# Side-chain swaps in a minibinder against a ubiquitin-like domain

The target is a ubiquitin-like domain-containing protein from Sphaeramia orbicularis, possibly just one domain of it: MSTVHTLLRQPGGQQQLRVILPTSSEKVLDLCDNQEQMKKMTVMQVKKKITEQLIGPDTDLRLVFGTQTLEDLQLLSSYGIKHLSIIRTLLRVAGGTR

The starting design is a 91-residue minibinder: SKEEAREEMKGLIAEFIDYWIKKLKRIGSKDAKKLIKILADAKREILKTGEMERALDKALRRLDKAKIKDKRLKRKVRRMLRQAKKAAAAQ

The predicted pose of the binder on its target:
Amino acid sequence: MSTVHTLLRQPGGQQQLRVILPTSSEKVLDLCDNQEQMKKMTVMQVKKKITEQLIGPDTDLRLVFGTQTLEDLQLLSSYGIKHLSIIRTLLRVAGGTR
Amino acid sequence: SKEEAREEMKGLIAEFIDYWIKKLKRIGSKDAKKLIKILADAKREILKTGEMERALDKALRRLDKAKIKDKRLKRKVRRMLRQAKKAAAAQ
Repeated sequence: MSTVHTLLRQPGGQQQLRVILPTSSEKVLDLCDNQEQMKKMTVMQVKKKITEQLIGPDTDLRLVFGTQTLEDLQLLSSYGIKHLSIIRTLLRVAGGTR
Repeated sequence: SKEEAREEMKGLIAEFIDYWIKKLKRIGSKDAKKLIKILADAKREILKTGEMERALDKALRRLDKAKIKDKRLKRKVRRMLRQAKKAAAAQ
């Protein structure tokens, strides 16, 4: 049974991100099961996973990749985000929603 | 296809609006209630007509005319409406 389970793995396997929390600690986030699912993921969907699983569901976050603040309705792939890309998280402060 | 992409974007914007309505309900202030009405009306118009940019522009105008004392909350909602409009325009 476990051997069959292993043989069902697909190329491009599990997609993960390295998430830097506002506390500066790093966690690996499991996003989805393959690259095709990752191509369809929006920033909002990733943000929801981070807040629900790693921080707290009411936390208002800004996500950053490289020098870019990520927009909630954009696809991850539009920023060139791939498996194990580093995503920084920042708490949004009052007045700092800019 | 282009029509499938627009239908998907319509669903994503509706979900984004619901996400913000949930946040505003947790705040529960008078200002939050006014903002919820603006967002709910925009969502309804988008789902009924498919005219995403038009509905979002209308919501932005309503927001600017609304008497919202909580300026930080007003700015946050303006930003989310502009994000939604930008996404709609990219289709």

The site on the target combines a helix carrying M44 and K48 with several loops. Target residues M44 and L73 offer nonpolar surface, while D58, D60, E71 and D72 supply negative charge.

From the binder's helix 1, L12 rests on target T42, F16 covers target M44, D72 and L73, and Y19 lies against target K48. On the same helix, E15 and R26 form salt bridges with target K48 and D58, respectively. From the binder's helix 4, K76 pairs with target D60, K86 pairs with target E71, and A87 meets target L73.

All structures and changes in binding described here come from computation, and none has been measured. Each step makes one swap in the working design, meaning the best design up to that point, and is judged against it.

## 1. F16K

F16K is predicted to be damaging. The phenylalanine on helix 1 lies across target M44, D72 and L73, and with lysine there the binder cannot be placed reliably. A flexible, charged chain is probably a poor cover for this largely nonpolar patch, even with an acid nearby. F16 stays.

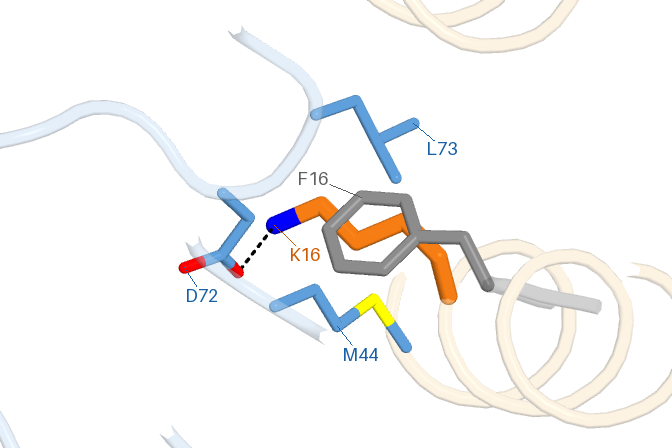
F16K beside target M44, D72 and L73, with the old side chain in gray, the new one in orange and target residues in blue. Only one of the repeated predictions is pictured each time, with dashes for its possible hydrogen bonds; the text follows the consensus of the predictions, so the two can differ.

## 2. F16Y

At the same position, F16Y is predicted to be advantageous. Tyrosine keeps the ring's contacts with target M44, D72 and L73 and adds a hydrogen bond to D72. Elsewhere, binder Q83 settles against target D72 and bonds to its backbone, and binder R79 comes to rest on target R92, while binder E15 loses its salt bridge to target K48.

The likely benefit is that tyrosine suits both parts of a mixed surface, offering a ring to the nonpolar residues and a hydroxyl to the aspartate. Y16 joins the working design.

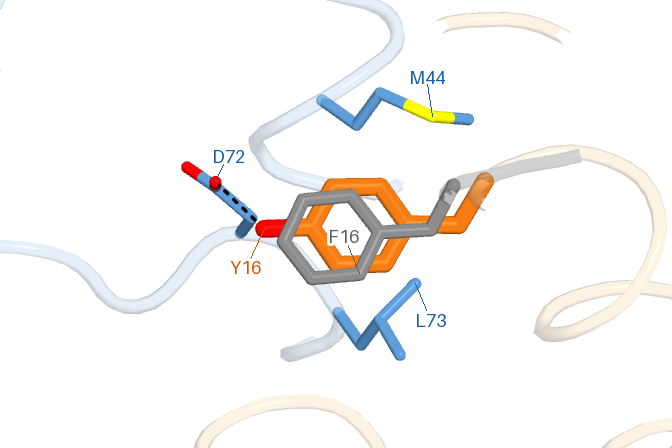
F16Y with target M44, D72 and L73.

## 3. Y16E

Y16E is predicted to be severely damaging. Where tyrosine covers target M44 and L73 and bonds to D72, glutamate yields no trustworthy model of the complex. Presumably it both uncovers the nonpolar patch and repels the target's aspartate. The swap is dropped.

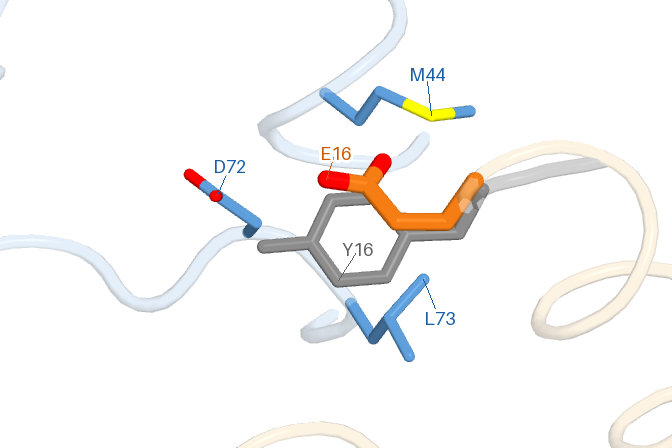
Y16E, with the variant laid onto the earlier design's pose, beside target M44, D72 and L73.

## 4. Q83N

The prediction for Q83N, on helix 4, is that it is damaging. Glutamine leans on target D72 and hydrogen-bonds to its backbone. Asparagine still finds a hydrogen bond to that residue but gives up the packing and the backbone bond. With the same amide on both side chains, the extra methylene of glutamine seems to provide useful reach, and Q83 is kept.

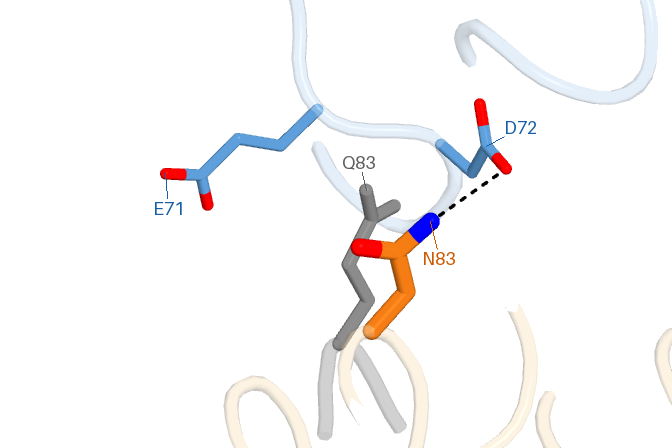
Q83N next to target E71 and D72.

## 5. L12P

L12P is predicted to be highly damaging. Leucine sits against target T42, whereas the proline variant has no dependable docked position. Proline lacks the backbone NH that a helix uses for hydrogen bonding, so distortion of helix 1 is a plausible cause. The working design keeps L12.

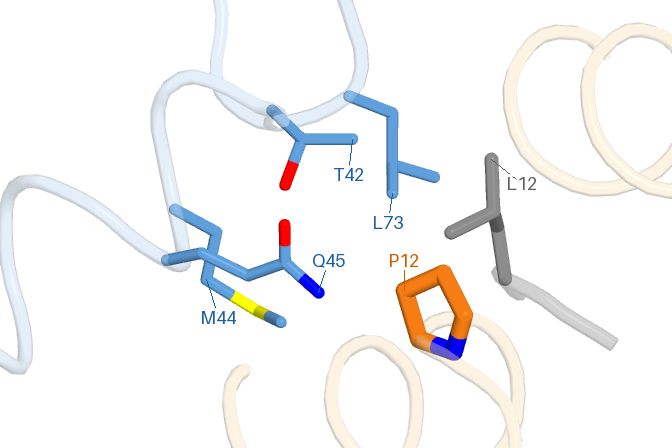
L12P with target T42, M44, Q45 and L73.

## 6. K76R

On helix 4, K76R is predicted to be advantageous. Lysine already makes a salt bridge with target D60, and arginine preserves it while also packing against that residue. Since the charge is unchanged, the gain probably comes from the broad, flat guanidinium group fitting the loop more closely. R76 is carried forward alongside Y16.

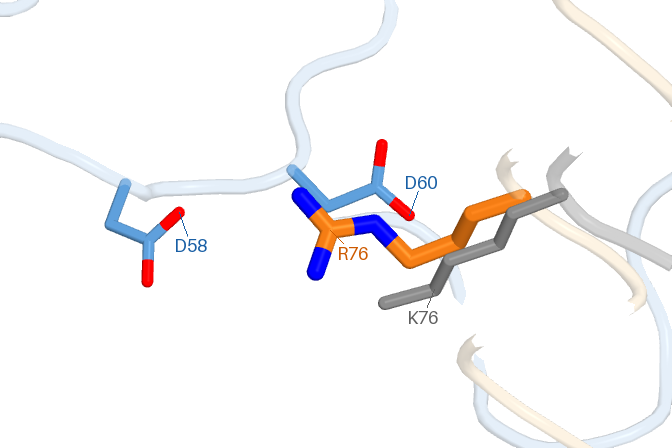
K76R near target D58 and D60.

## 7. Y16V

The swap Y16V is predicted to be strongly damaging. Valine still reaches target M44 and L73, but loses both the packing and the hydrogen bond with D72. The binder shifts, and its R76 and R79 no longer nestle against target D60 and R92.

New polar contacts do appear, from binder E15 to target K48, binder W20 to target D72, and binder K22 to target D58. Apparently they cannot make up for replacing a long aromatic side chain with a short, branched one. Y16 remains.

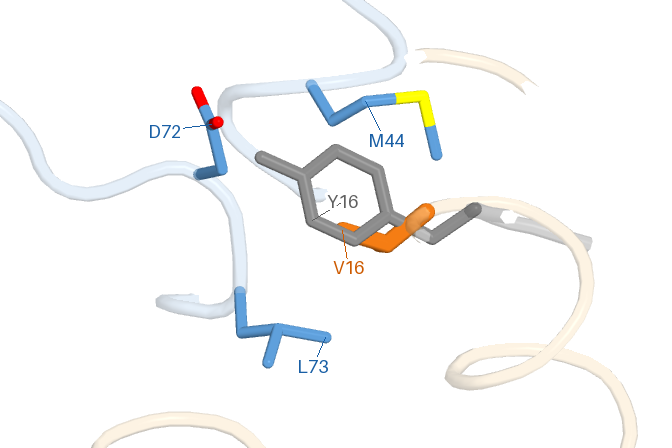
Y16V against target M44, D72 and L73.

## 8. R75L

R75L is predicted to be tolerated, leaving binding about the same. This helix 4 arginine only grazes target A94 and G95, and leucine makes no lasting contact, so there seems to be little at stake. The swap is not adopted.

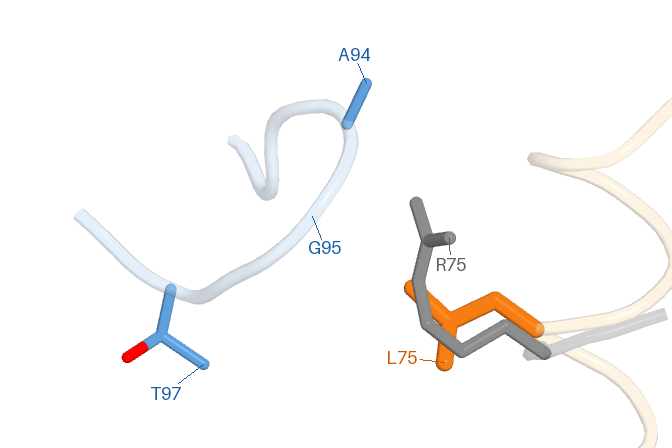
R75L with target A94, G95 and T97.

## 9. Y19E

Y19E, on helix 1, is predicted to be damaging. In the working design, tyrosine lies against target M44 and K48. Glutamate keeps both contacts and adds a salt bridge to K48, but the binder moves. Its Y16 loses the hydrogen bond to target D72, and its R76 stops packing against target D60 and replaces binder R79 near the like-charged target R92. Binder K23 picks up a salt bridge to target D60.

The new charge pairs appear to be worth less than the arrangement they disturb, so the working design is unchanged.

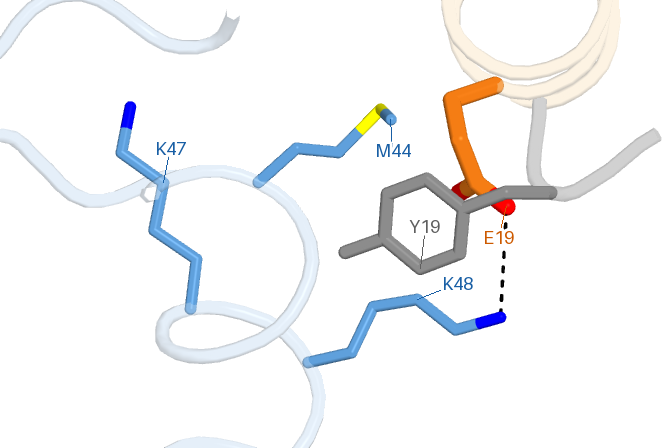
Y19E beside target M44, K47 and K48.

## 10. I13V

Trimming a helix 1 side chain with I13V is predicted to be tolerated, with no real change. Isoleucine and valine each just brush target L73, which suggests that the missing carbon contributes little to the interface. I13 stays.

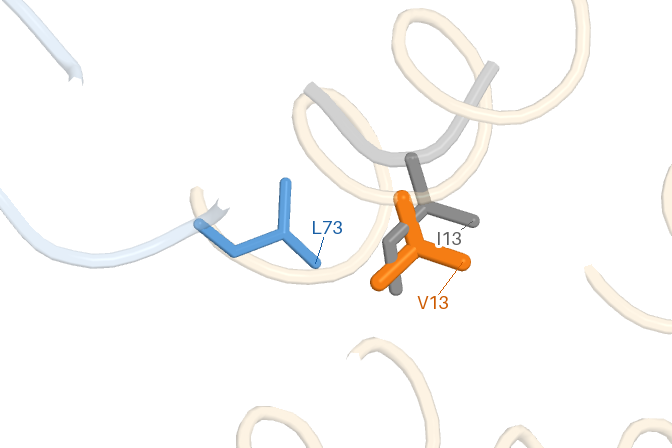
I13V and target L73.

## 11. Y19W

Y19W is predicted to be strongly advantageous. Tryptophan retains tyrosine's contacts with target M44 and K48 and extends to target K47. The salt bridge between binder E15 and target K48 also returns.

Lysine has a long hydrocarbon stem beneath its charged tip, so lysines next to a methionine can present a sizable nonpolar surface. The larger indole ring probably covers that surface more fully. W19 enters the working design with Y16 and R76.

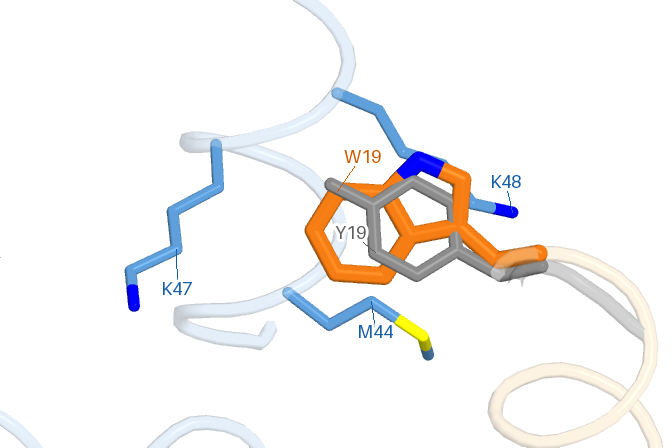
Y19W with target M44, K47 and K48.

## 12. L12R

L12R is predicted to be tolerated, neither helping nor hurting appreciably. Leucine by now touches target T42, M44 and L73. Arginine keeps T42 and exchanges the other packing for contact with target L75 and a hydrogen bond to the backbone of target L73. The trade looks roughly even, and L12 is retained.

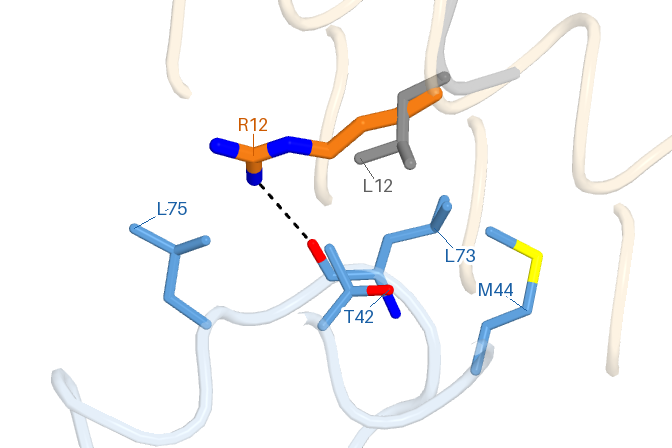
L12R among target T42, M44, L73 and L75.

## 13. W19D

W19D is predicted to be very damaging. Aspartate forms a salt bridge with target K48 but has none of tryptophan's packing across target M44, K47 and K48. The binder slides, bringing its K22 and K23 into salt bridges with target D58 and D60. Meanwhile binder L12 leaves target L73, binder Y16 loses its bond to target D72, and binder R76 loses its packing against target D60.

As with glutamate, pairing with the lysine's charge seems a poor substitute for a ring lying along the target helix. W19 stays.

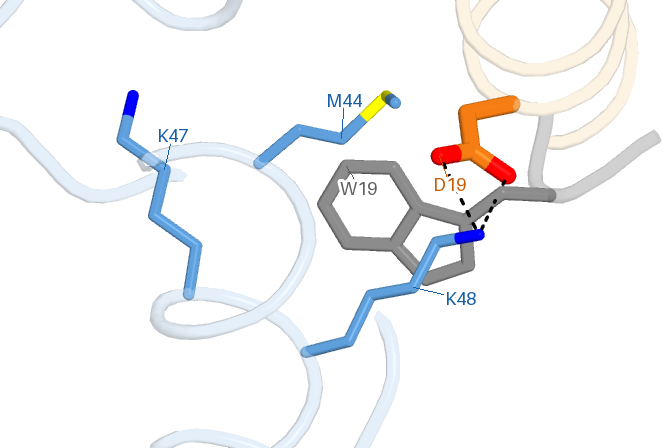
W19D next to target M44, K47 and K48.

## 14. A84W

On helix 4, A84W is predicted to be severely damaging. Alanine makes only glancing contact with target L73, and the tryptophan variant gives no convincing bound arrangement. There may simply be no room for an indole here, although no contacts are available to confirm that. The swap is discarded.

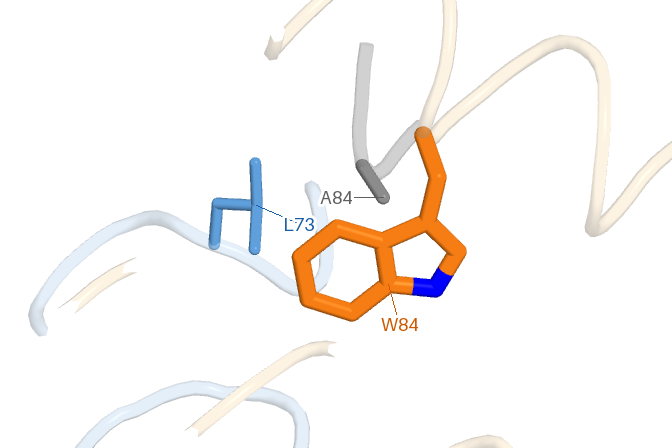
A84W beside target L73.

## 15. L12I

For L12I, the predicted effect is damaging. Leucine spans target T42, M44 and L73, while isoleucine reaches only T42. The two are isomers, so shape is the likely issue: isoleucine branches closer to the backbone and, unlike arginine, finds nothing to replace the lost contacts. L12 remains in place.

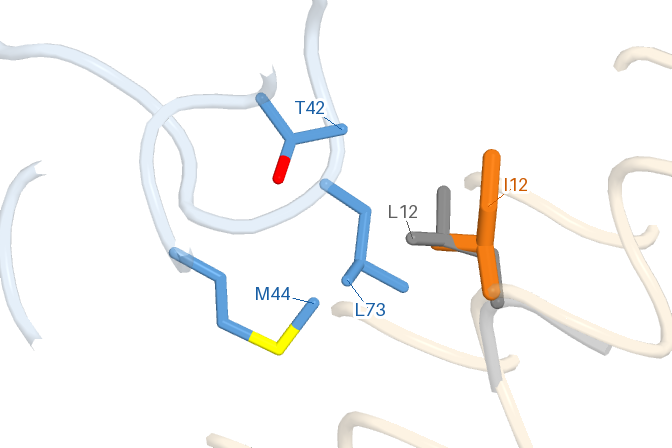
L12I with target T42, M44 and L73.

## 16. R62K

R62K is predicted to be tolerated and essentially neutral. The position is on helix 3, where neither residue holds a contact with the target, and the charge is conserved. The working design keeps R62.

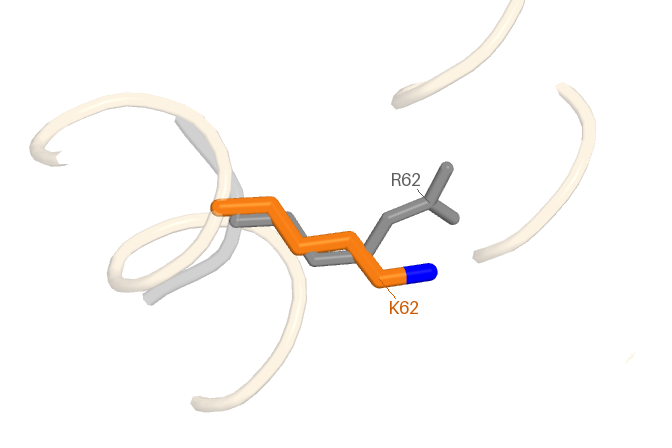
R62K, with no target residue close enough to be drawn.

## 17. Y16H

Y16H is predicted to be strongly damaging. Like tyrosine, histidine touches target M44, D72 and L73 and hydrogen-bonds to D72, so its own contacts do not explain the drop. The losses are nearby: binder L12 comes off target L73, and binder Q83 loses its bond to the backbone of target D72. Perhaps the smaller, more polar ring covers the patch less well and gives its neighbors less support. Y16 is kept.

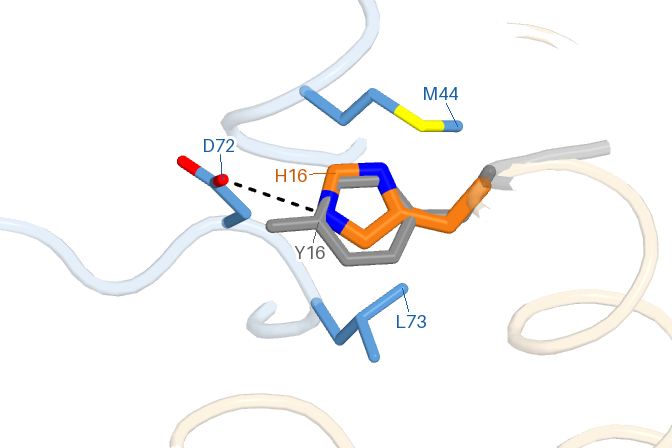
Y16H beside target M44, D72 and L73.

## 18. K23Y

K23Y, on helix 1, is predicted to be damaging. Lysine skims target P57 and D58, and tyrosine skims only D58. Such faint contacts explain little, though removing a positive charge near an acidic loop may cost some attraction. K23 stays.

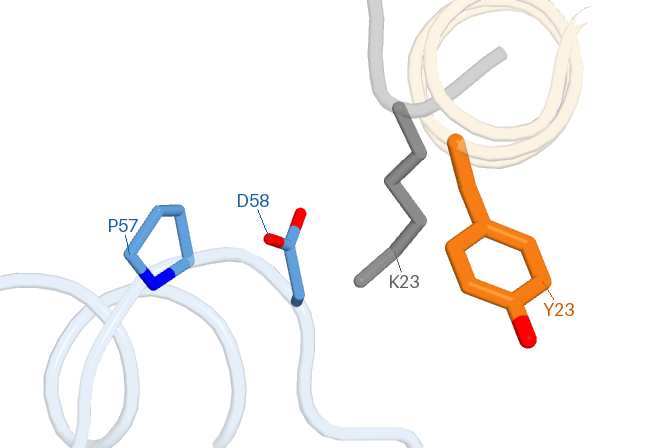
K23Y near target P57 and D58.

## The resulting design and what the target wants

The best design overall carries F16Y, Y19W and K76R. It is predicted to bind far better than the starting design, and its interface is modelled with confidence.

Its sequence is: SKEEAREEMKGLIAEYIDWWIKKLKRIGSKDAKKLIKILADAKREILKTGEMERALDKALRRLDKAKIKDKRLKRRVRRMLRQAKKAAAAQ

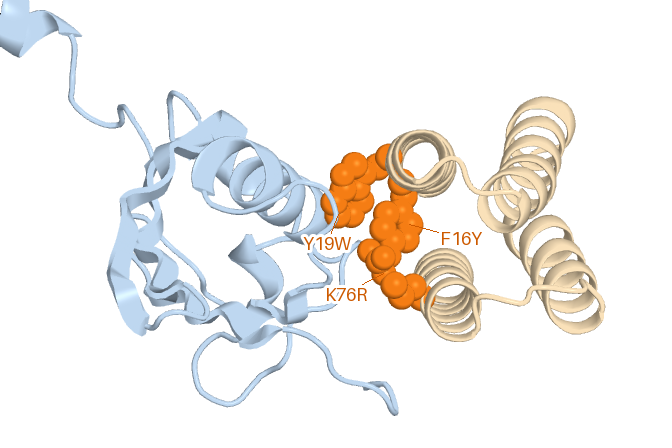
The whole final complex, with the target in pale blue, the binder in pale orange and the side chains that differ from the start as orange spheres.

The predictions favor an interface built around large aromatics on binder helix 1. Position 16 does best with tyrosine, which covers target M44 and L73 while bonding to D72. Position 19 does best with tryptophan, spread across target M44, K47 and K48. At position 12, leucine and arginine fare about equally, each reaching beyond target T42.

Around that core, the predictions favor positive side chains facing the target's acidic loops. Arginine is preferred to lysine at binder position 76, and in the final model binder R72 and R79 join it in pairing with target D60. Binder R26 and K86 pair with target D58 and E71, although only position 76 among these is tested by a swap. At binder position 83, glutamine is favored over asparagine, apparently for its reach to the backbone of target D72.

On the binder, the predictions argue against smaller or charged residues at 16, acids at 19, proline or isoleucine at 12, tryptophan at 84 and tyrosine in place of K23. The swaps tried at 13, 62 and 75 make little difference. Above all, they favor keeping the aromatic packing intact, since every variant that gives up one of those rings for new salt bridges is predicted to bind less well.